# A nanobody against an archaeal sugar-phosphate isomerase

The target, an RpiB/LacA/LacB family sugar-phosphate isomerase: MKKTIYLGFDHGAFQVRGFVRRYLGEKQVAYKDFSKEKLDPSDDYPDAVVPAAKAAAKDGSFAIVGCSSGTGSSIAANKVKGIRAAPLHDETLVYLARLHNDLNCLALRGMIFSSDIQMQTAGSYINLLSIKHTSVTEQEVRKLVKVFLETEFEGGRHQKRIEKIE

The starting nanobody: QVQLVESGGGLVQPGGSLRLSCVASGFTVSGRSMNWFRQAPGKEREFVAGVESRKGRTYYADSVKGRFTVSRDDAKNTVYLQMNSLKPEDTGVYYCKRSQGFFTDALWGQGTQVTVSS

Computed backbone of the complex, before any changes:
């Protein structure tokens, strides 16, 4: 039986949503998208992420979620029983998360953040001087999704570890 | 019909050997992550040995290292578990499992009984 993948993106990852939908369409993978139909700069990522994660858990399938950094989406998805989510931006880490951790929810970032952070020696605190961001490319997103869908869980010694999380 | 069927279990004395077979139907085992688990009465199912999908590397639980060998025979579409130097604590039902991915559901066999009695 072909599985359905569940999607949930906010405005911060709306462009990435488009890249994911294009890839899934090209690969003829069925999906259900809980994101807003149109870009809504005021939407809240849990409103799309949590329904996608719940549907994936119920269906025994996968979800792909996202927000600006991917962090919030991963946190929200992980509150759903049966979901193992991580905010991953590197093909090798996606591969290892599937292989070793049976990752079933990939949290993508919509933006690549960089900053000029300086630690103040007096007072011992981080002084954030600026935050900048750039767009994530379609090619990067396609590579991550490909690895996510095509990598099987290894099982083995990792099976017992996963069972402890549940 | 997609299934896994284990065989080769039986009663054996401590120190003996058995070879378990897991025959796959409806899919090929080549390039798949295939694992053996066992379950003793009243205990949780535990990992025994497995072969990785991509590189074919093998992995073993500490309790069976050096005594058990897992292998995959693509021509026969079969996964084997060679069990040597068997101990009473190896007693249980042995299950073969195909690991899951987005395109591949997890699949368990029905199991084969191994009894090691002194």
């Amino acid at each position: 039986m072909k599985k359905t993948i569940y999607l949930g993106f906010d405005h911060g990852a709306f462009q990435v949503r488009g890249f994911v939908r294009r890839y899934l369409g090209e690969k003829q993978v069925a999906y259900k998208d809980f994101s807003k139909e149109k870009l809504d700069p005021s939407d809240d990522y849990p409103d799309a992420v949590v329904p996608a994660a719940k549907a994936a858990a119920k269906d025994g399938s996968f979800a792909i979620v996202g927000c600006s950094s991917g962090t919030g989406s991963s946190i929200a998805a992980n509150k759903v029983k049966g979901i193992r989510a991580a905010p991953l931006h590197d093909e090798t880490l996606v591969y290892l998360a599937r292989l070793h951790n049976d990752l079933n929810c990939l949290a993508l970032r919509g933006m690549i953040f960089s900053s000029d952070i300086q630690m103040q020696t007096a007072g011992s605190y981080i002084n954030l001087l600026s935050i900048k961001h750039t767009s994530v490319t379609e090619q990067e997103v396609r590579k991550l999704v490909k690895v996510f869908l095509e990598t099987e869980f290894e099982g083995g010694r990792h099976q017992k570890r996963i069972e402890k999380i549940e | 019909q997609v299934q896994l069927v284990e065989s080769g279990g039986g009663l054996v004395q401590p120190g003996g050997s058995l070879r378990l077979s897991c025959v796959a139907s409806g899919f090929t085992v080549s390039g798949r992550s295939m694992n053996w688990f066992r379950q003793a009465p009243g205990k949780e199912r535990e990992f025994v040995a497995g072969v990785e999908s991509r590189k074919g590397r093998t992995y073993y639980a500490d309790s069976v290292k050096g005594r058990f060998t897992v292998s995959r025979d693509d021509a026969k579409n079969t996964v084997y578990l060679q069990m040597n130097s068997l101990k009473p604590e190896d007693t249980g039902v042995y299950y073969c499992k195909r690991s899951q991915g987005f395109f591949t559901d997890a699949l368990w066999g029905q199991g084969t009984q191994v009894t090691v009695s002194s």

Residues are numbered sequentially along each chain, not by an antibody scheme. The nanobody's three binding loops, CDR1 to CDR3, meet a site that includes the target's Glu152–Gly156 loop and a neighboring patch around Lys3, Val29, Phe62 and Leu149. Every structure and every effect on binding described here is a computed prediction, not a measurement.

## Trial 1: S99P

Proline at CDR3 position 99 is predicted to be very harmful. The original serine hydrogen-bonds to the backbone of target Phe153 and Glu154, whereas the variant has no reliable binding pose. Proline's ring may restrict the loop to an unsuitable shape. The starting design remains the running best.

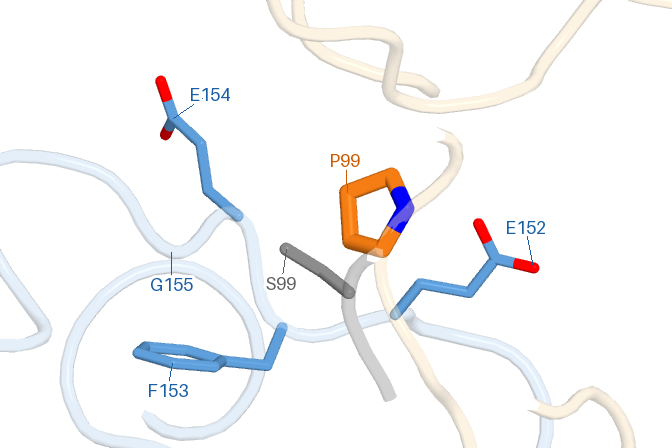
S99P beside target Glu152 to Gly155, with the old side chain gray, the new one orange and the target's residues blue. Each close-up shows one of several predicted models, with close polar atoms joined by dashes; the text follows the consensus of the predictions, so the two can differ.

## Trial 2: D105W

This CDR3 change is predicted to be harmless, with no clear gain. Asp105 forms a salt bridge with target Lys3. Tryptophan instead lies against Lys3 and Gly60 and hydrogen-bonds to the Met1 backbone, apparently an even exchange. It is not adopted here.

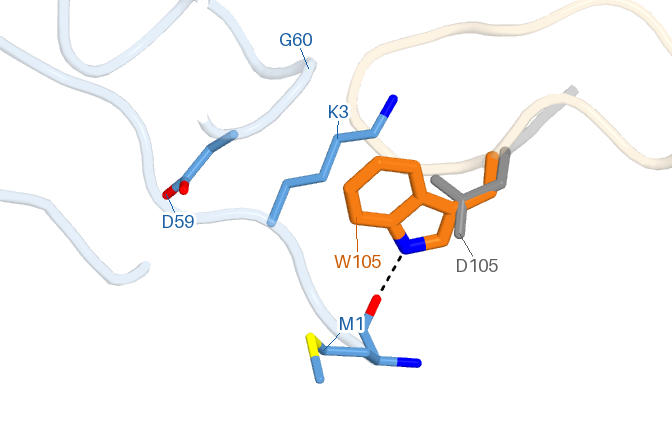
D105W with target Met1, Lys3, Asp59 and Gly60.

## Trial 3: S99H

Histidine at position 99 is predicted to destabilize the complex, and serine stays. No dependable pose replaces the one in which Ser99 bonds to the target backbone. A rigid ring may fit poorly so close to the target loop.

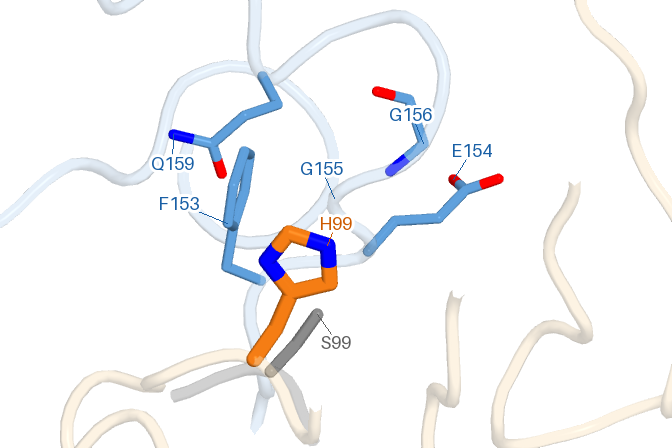
S99H laid onto the earlier design's pose, with target Phe153 to Gly156 and Gln159.

## Trial 4: G101S

The predicted effect of G101S is strongly negative, and the change is dropped. Gly101 of CDR3 hydrogen-bonds through its backbone to target Lys3. Serine could in principle do the same, yet its pose is uncertain. The loop may need glycine's small size or conformational freedom.

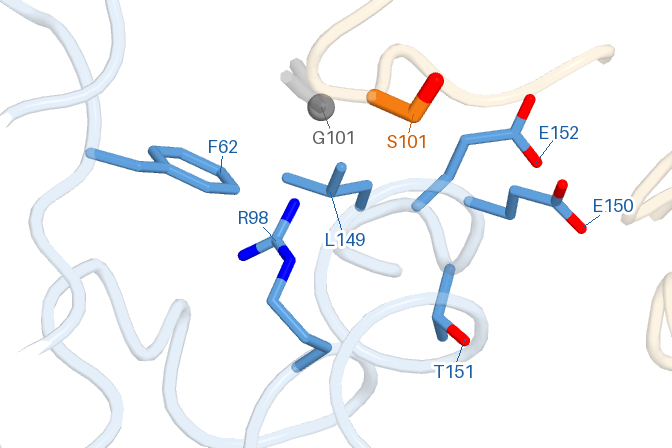
G101S with target Phe62, Arg98 and Leu149 to Glu152.

## Trial 5: Y59F

Removing this CDR2 hydroxyl is predicted to be helpful. Tyr59 rests against target Glu154, while phenylalanine reaches both Glu154 and Gly156. The ring may settle better on the loop, enough to outweigh the loss of binder Ser99's hydrogen bond to Glu154. This variant becomes the running best.

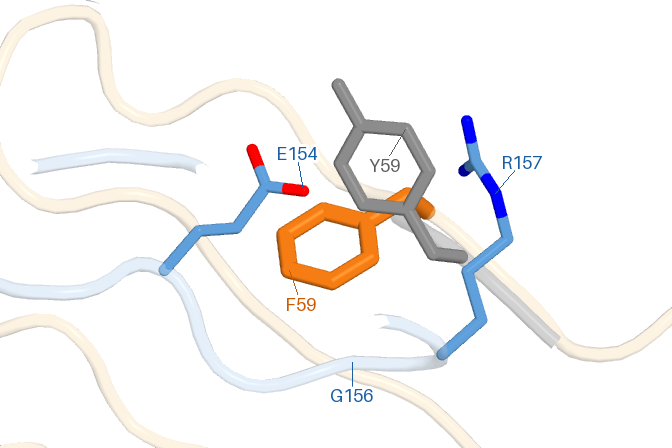
Y59F with target Glu154, Gly156 and Arg157.

## Trial 6: S99M and D105W

Together these changes are predicted to stabilize the complex, and both are kept. Met99 gives up serine's remaining hydrogen bond to target Phe153 and nestles against Phe153 and Glu154. Trp105 again replaces the Lys3 salt bridge with contacts to Met1, Lys3 and Gly60. Since D105W alone was neutral, the flexible, nonpolar methionine is the likelier source of the gain, although that earlier comparison lacked Phe59.

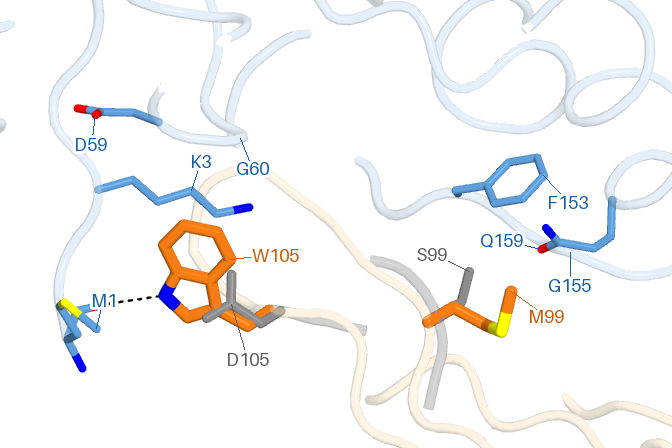
S99M and D105W with target Met1, Lys3, Gly60, Phe153 and Gln159.

## Trial 7: S33R and F102V

This pair is predicted to be very harmful and is discarded. In the running best, Ser33 of CDR1 makes a backbone hydrogen bond to target Glu152, and Phe102 of CDR3 lies among target Lys3, Thr4, Ile5, Val29, Phe62 and Leu149. The variant cannot be placed with confidence. Valine may underfill that largely hydrophobic pocket, or arginine may crowd the interface.

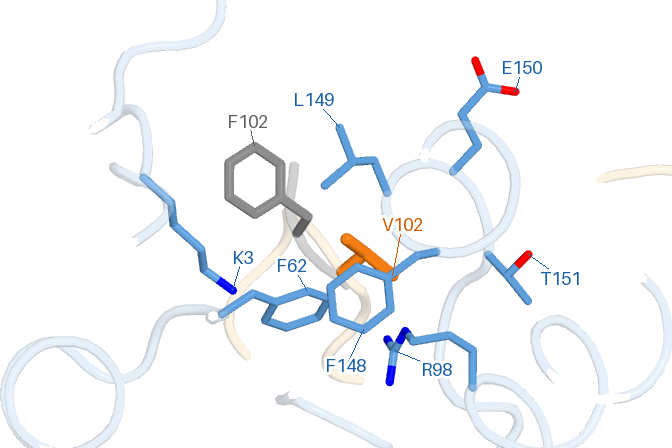
F102V laid onto the earlier design's pose, with target Lys3, Phe62, Arg98 and Leu149.

## Trial 8: K97G and W105H

The predicted effect is large and negative, so neither change is kept. Glycine removes the CDR3 side chain that hydrogen-bonds to target Gln159, and histidine offers Lys3 and Gly60 a smaller ring than tryptophan. With no reliable pose, the cause remains open.

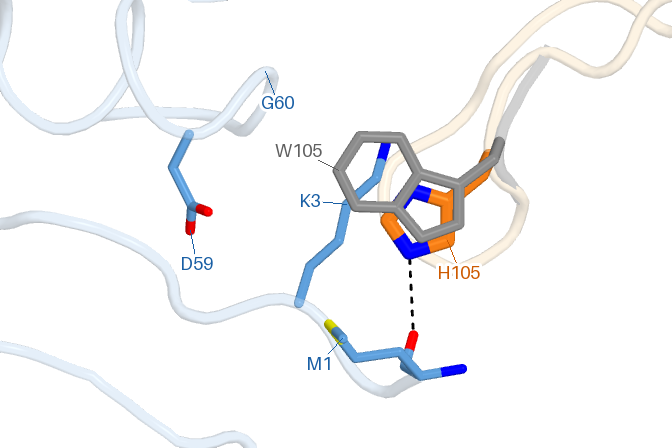
W105H with target Met1, Lys3, Asp59 and Gly60.

## Trial 9: R32H and E52T

The predicted effect of this pair is positive, giving a new running best. In CDR1, Arg32's salt bridge with target Glu152 becomes a hydrogen bond and close packing from histidine. In CDR2, Glu52 only grazes target Tyr95, Leu99 and Glu154, and threonine grazes Glu154 alone. Binder Met99 loses contact with Glu154. Histidine's fit or the removal of a negative charge near an acidic loop could explain the gain, but the trial cannot separate them.

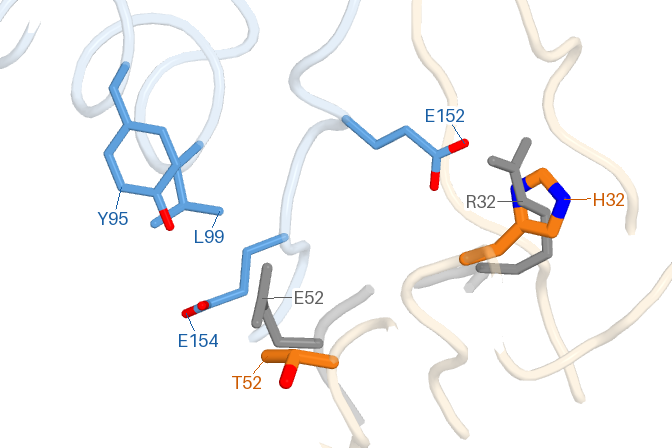
R32H and E52T with target Tyr95, Leu99, Glu152 and Glu154.

## Trial 10: S33H

A histidine at position 33 is predicted to be helpful and is carried forward. It keeps the backbone hydrogen bond to target Glu152, loses serine's bond to the Glu154 backbone, and lies against both glutamates. Binder Met99 also regains its Glu154 contact. Broader coverage of the loop seems worth more than the lost bond.

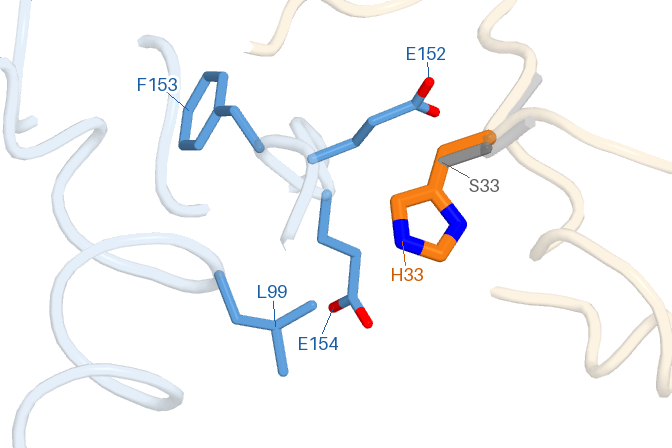
S33H with target Leu99 and Glu152 to Glu154.

## Trial 11: G101T and F103V

These CDR3 changes are predicted to destabilize the complex severely, and the running best stands. No trustworthy pose emerges. Threonine adds a branched side chain where even serine was poorly tolerated, while valine removes the ring that covers target Val29 and Leu149. Either could be responsible.

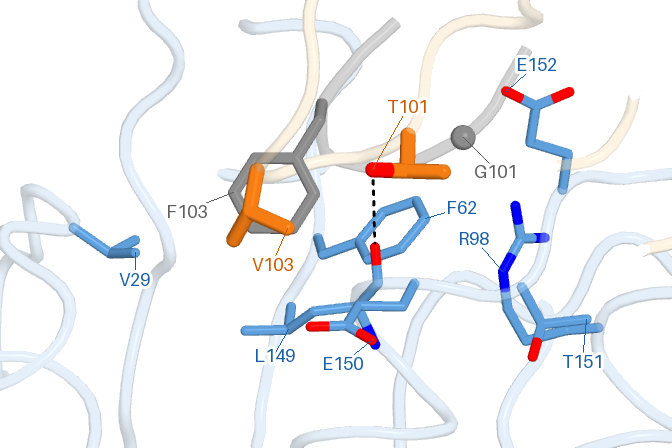
G101T and F103V with target Val29, Phe62, Arg98 and Leu149 to Glu152.

## Trial 12: M99I and F103T

The pair is predicted to be highly harmful and is set aside. Isoleucine branches near the backbone and may not follow methionine's path along target Phe153 and Glu154. Threonine offers Val29 and Leu149 less nonpolar surface than phenylalanine. The pose is too uncertain to check either explanation.

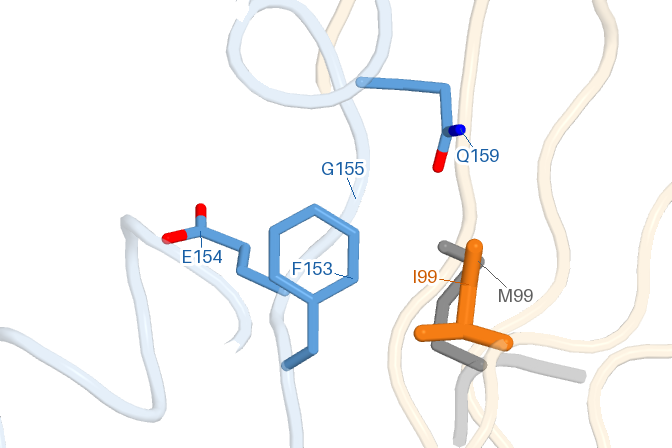
M99I with target Phe153 to Gly155 and Gln159.

## Trial 13: G31A and G101D

Here the predicted effect is strongly negative, and both glycines stay. Gly31 of CDR1 only brushes target Glu152, and alanine makes no lasting contact. Asp101 keeps the backbone bond to Lys3 but presses its negative charge against Glu152. Binder Thr104 loses its hydrogen bond to Glu152, and Gln100 no longer packs against target Asp102. Repulsion plausibly adds to the difficulty of fitting a side chain at 101, though G31A may contribute.

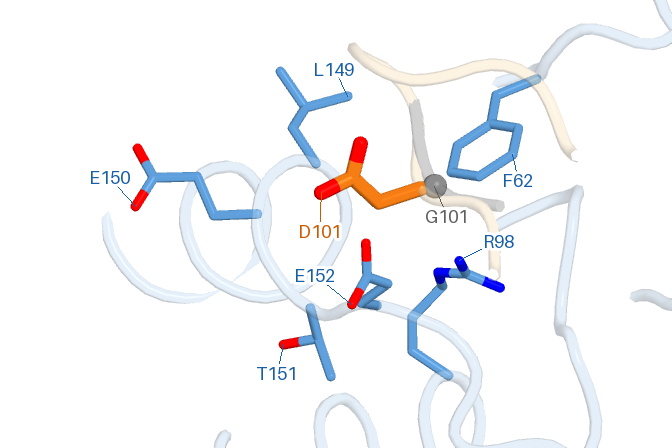
G101D with target Phe62, Arg98 and Leu149 to Glu152.

## Trial 14: F59R

Arginine at 59 is predicted to be harmless but no improvement, so phenylalanine remains. A salt bridge to target Glu154 replaces the ring's packing on Glu154 and Gly156. However, binder Arg57 loses its own bridge to Glu154, and His33 its backbone bond to Glu152. One arginine seems merely to take over from another.

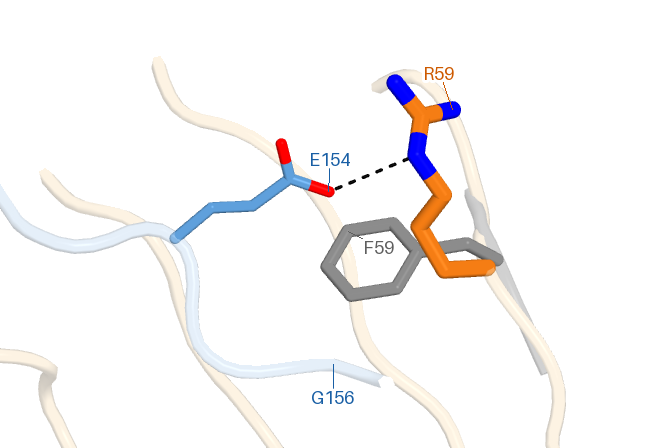
F59R with target Glu154 and Gly156.

## Trial 15: F103Y

The predicted effect of this added hydroxyl is neutral, and it is not adopted. Tyrosine preserves phenylalanine's contacts with target Val29 and Leu149 and also touches Glu150. The shared ring probably does the useful work.

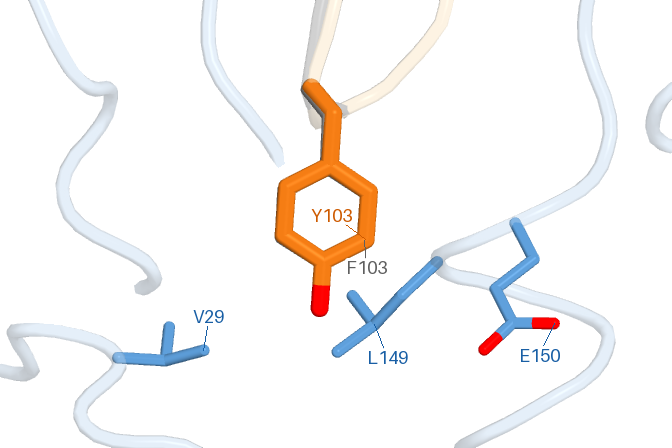
F103Y with target Val29, Leu149 and Glu150.

## Trial 16: G31P and Q100L

This combination is predicted to destabilize the complex greatly and is rejected. Pro31, like glycine, scarcely reaches target Glu152. Leu100 in CDR3 retains the backbone bonds to target Arg98 and Phe153 and still lies against Phe153, but loses glutamine's hydrogen bond and packing with target Asp102. Binder Phe102 gains a backbone bond to Lys3. The missing amide may explain the outcome, as may proline's constraint on CDR1.

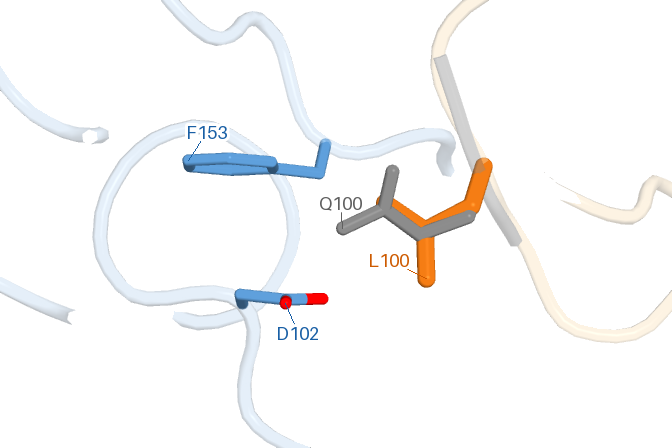
Q100L with target Asp102 and Phe153.

## The overall best design

The design from trial 10 carries R32H, S33H, E52T, Y59F, S99M and D105W. Its interface is modelled with confidence, and it is predicted to be far better than the start.

Its sequence: QVQLVESGGGLVQPGGSLRLSCVASGFTVSGHHMNWFRQAPGKEREFVAGVTSRKGRTFYADSVKGRFTVSRDDAKNTVYLQMNSLKPEDTGVYYCKRMQGFFTWALWGQGTQVTVSS

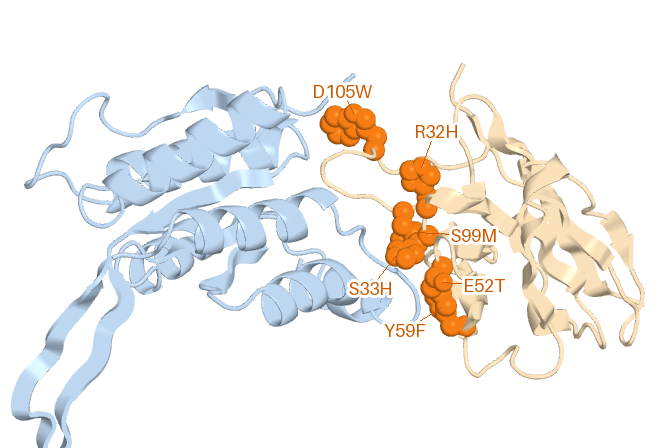
The whole final complex, with the target pale blue, the binder pale orange and the side chains that differ from the start as orange spheres.

## What this target wants from a binder

The predictions favor close packing along the target's Glu152–Gly156 loop, supplied by histidines at binder positions 32 and 33, phenylalanine at 59 and methionine at 99. Binder Asn35 hydrogen-bonds to that loop's backbone and Arg57 pairs with Glu154. Exchanging packing for a salt bridge at 59, or the reverse at 105, makes little predicted difference.

In CDR3, the favored designs keep Gln100 bonded to target Asp102, glycine at 101, Phe102 in the hydrophobic pocket, and an aromatic ring at 103 over target Val29 and Leu149.

The predictions argue against proline or histidine at 99 and against replacing Gly101, including with an acid that faces target Glu152. Shrinking the aromatics at 102 and 103 or replacing Gln100 also looks risky, although that evidence comes only from paired changes.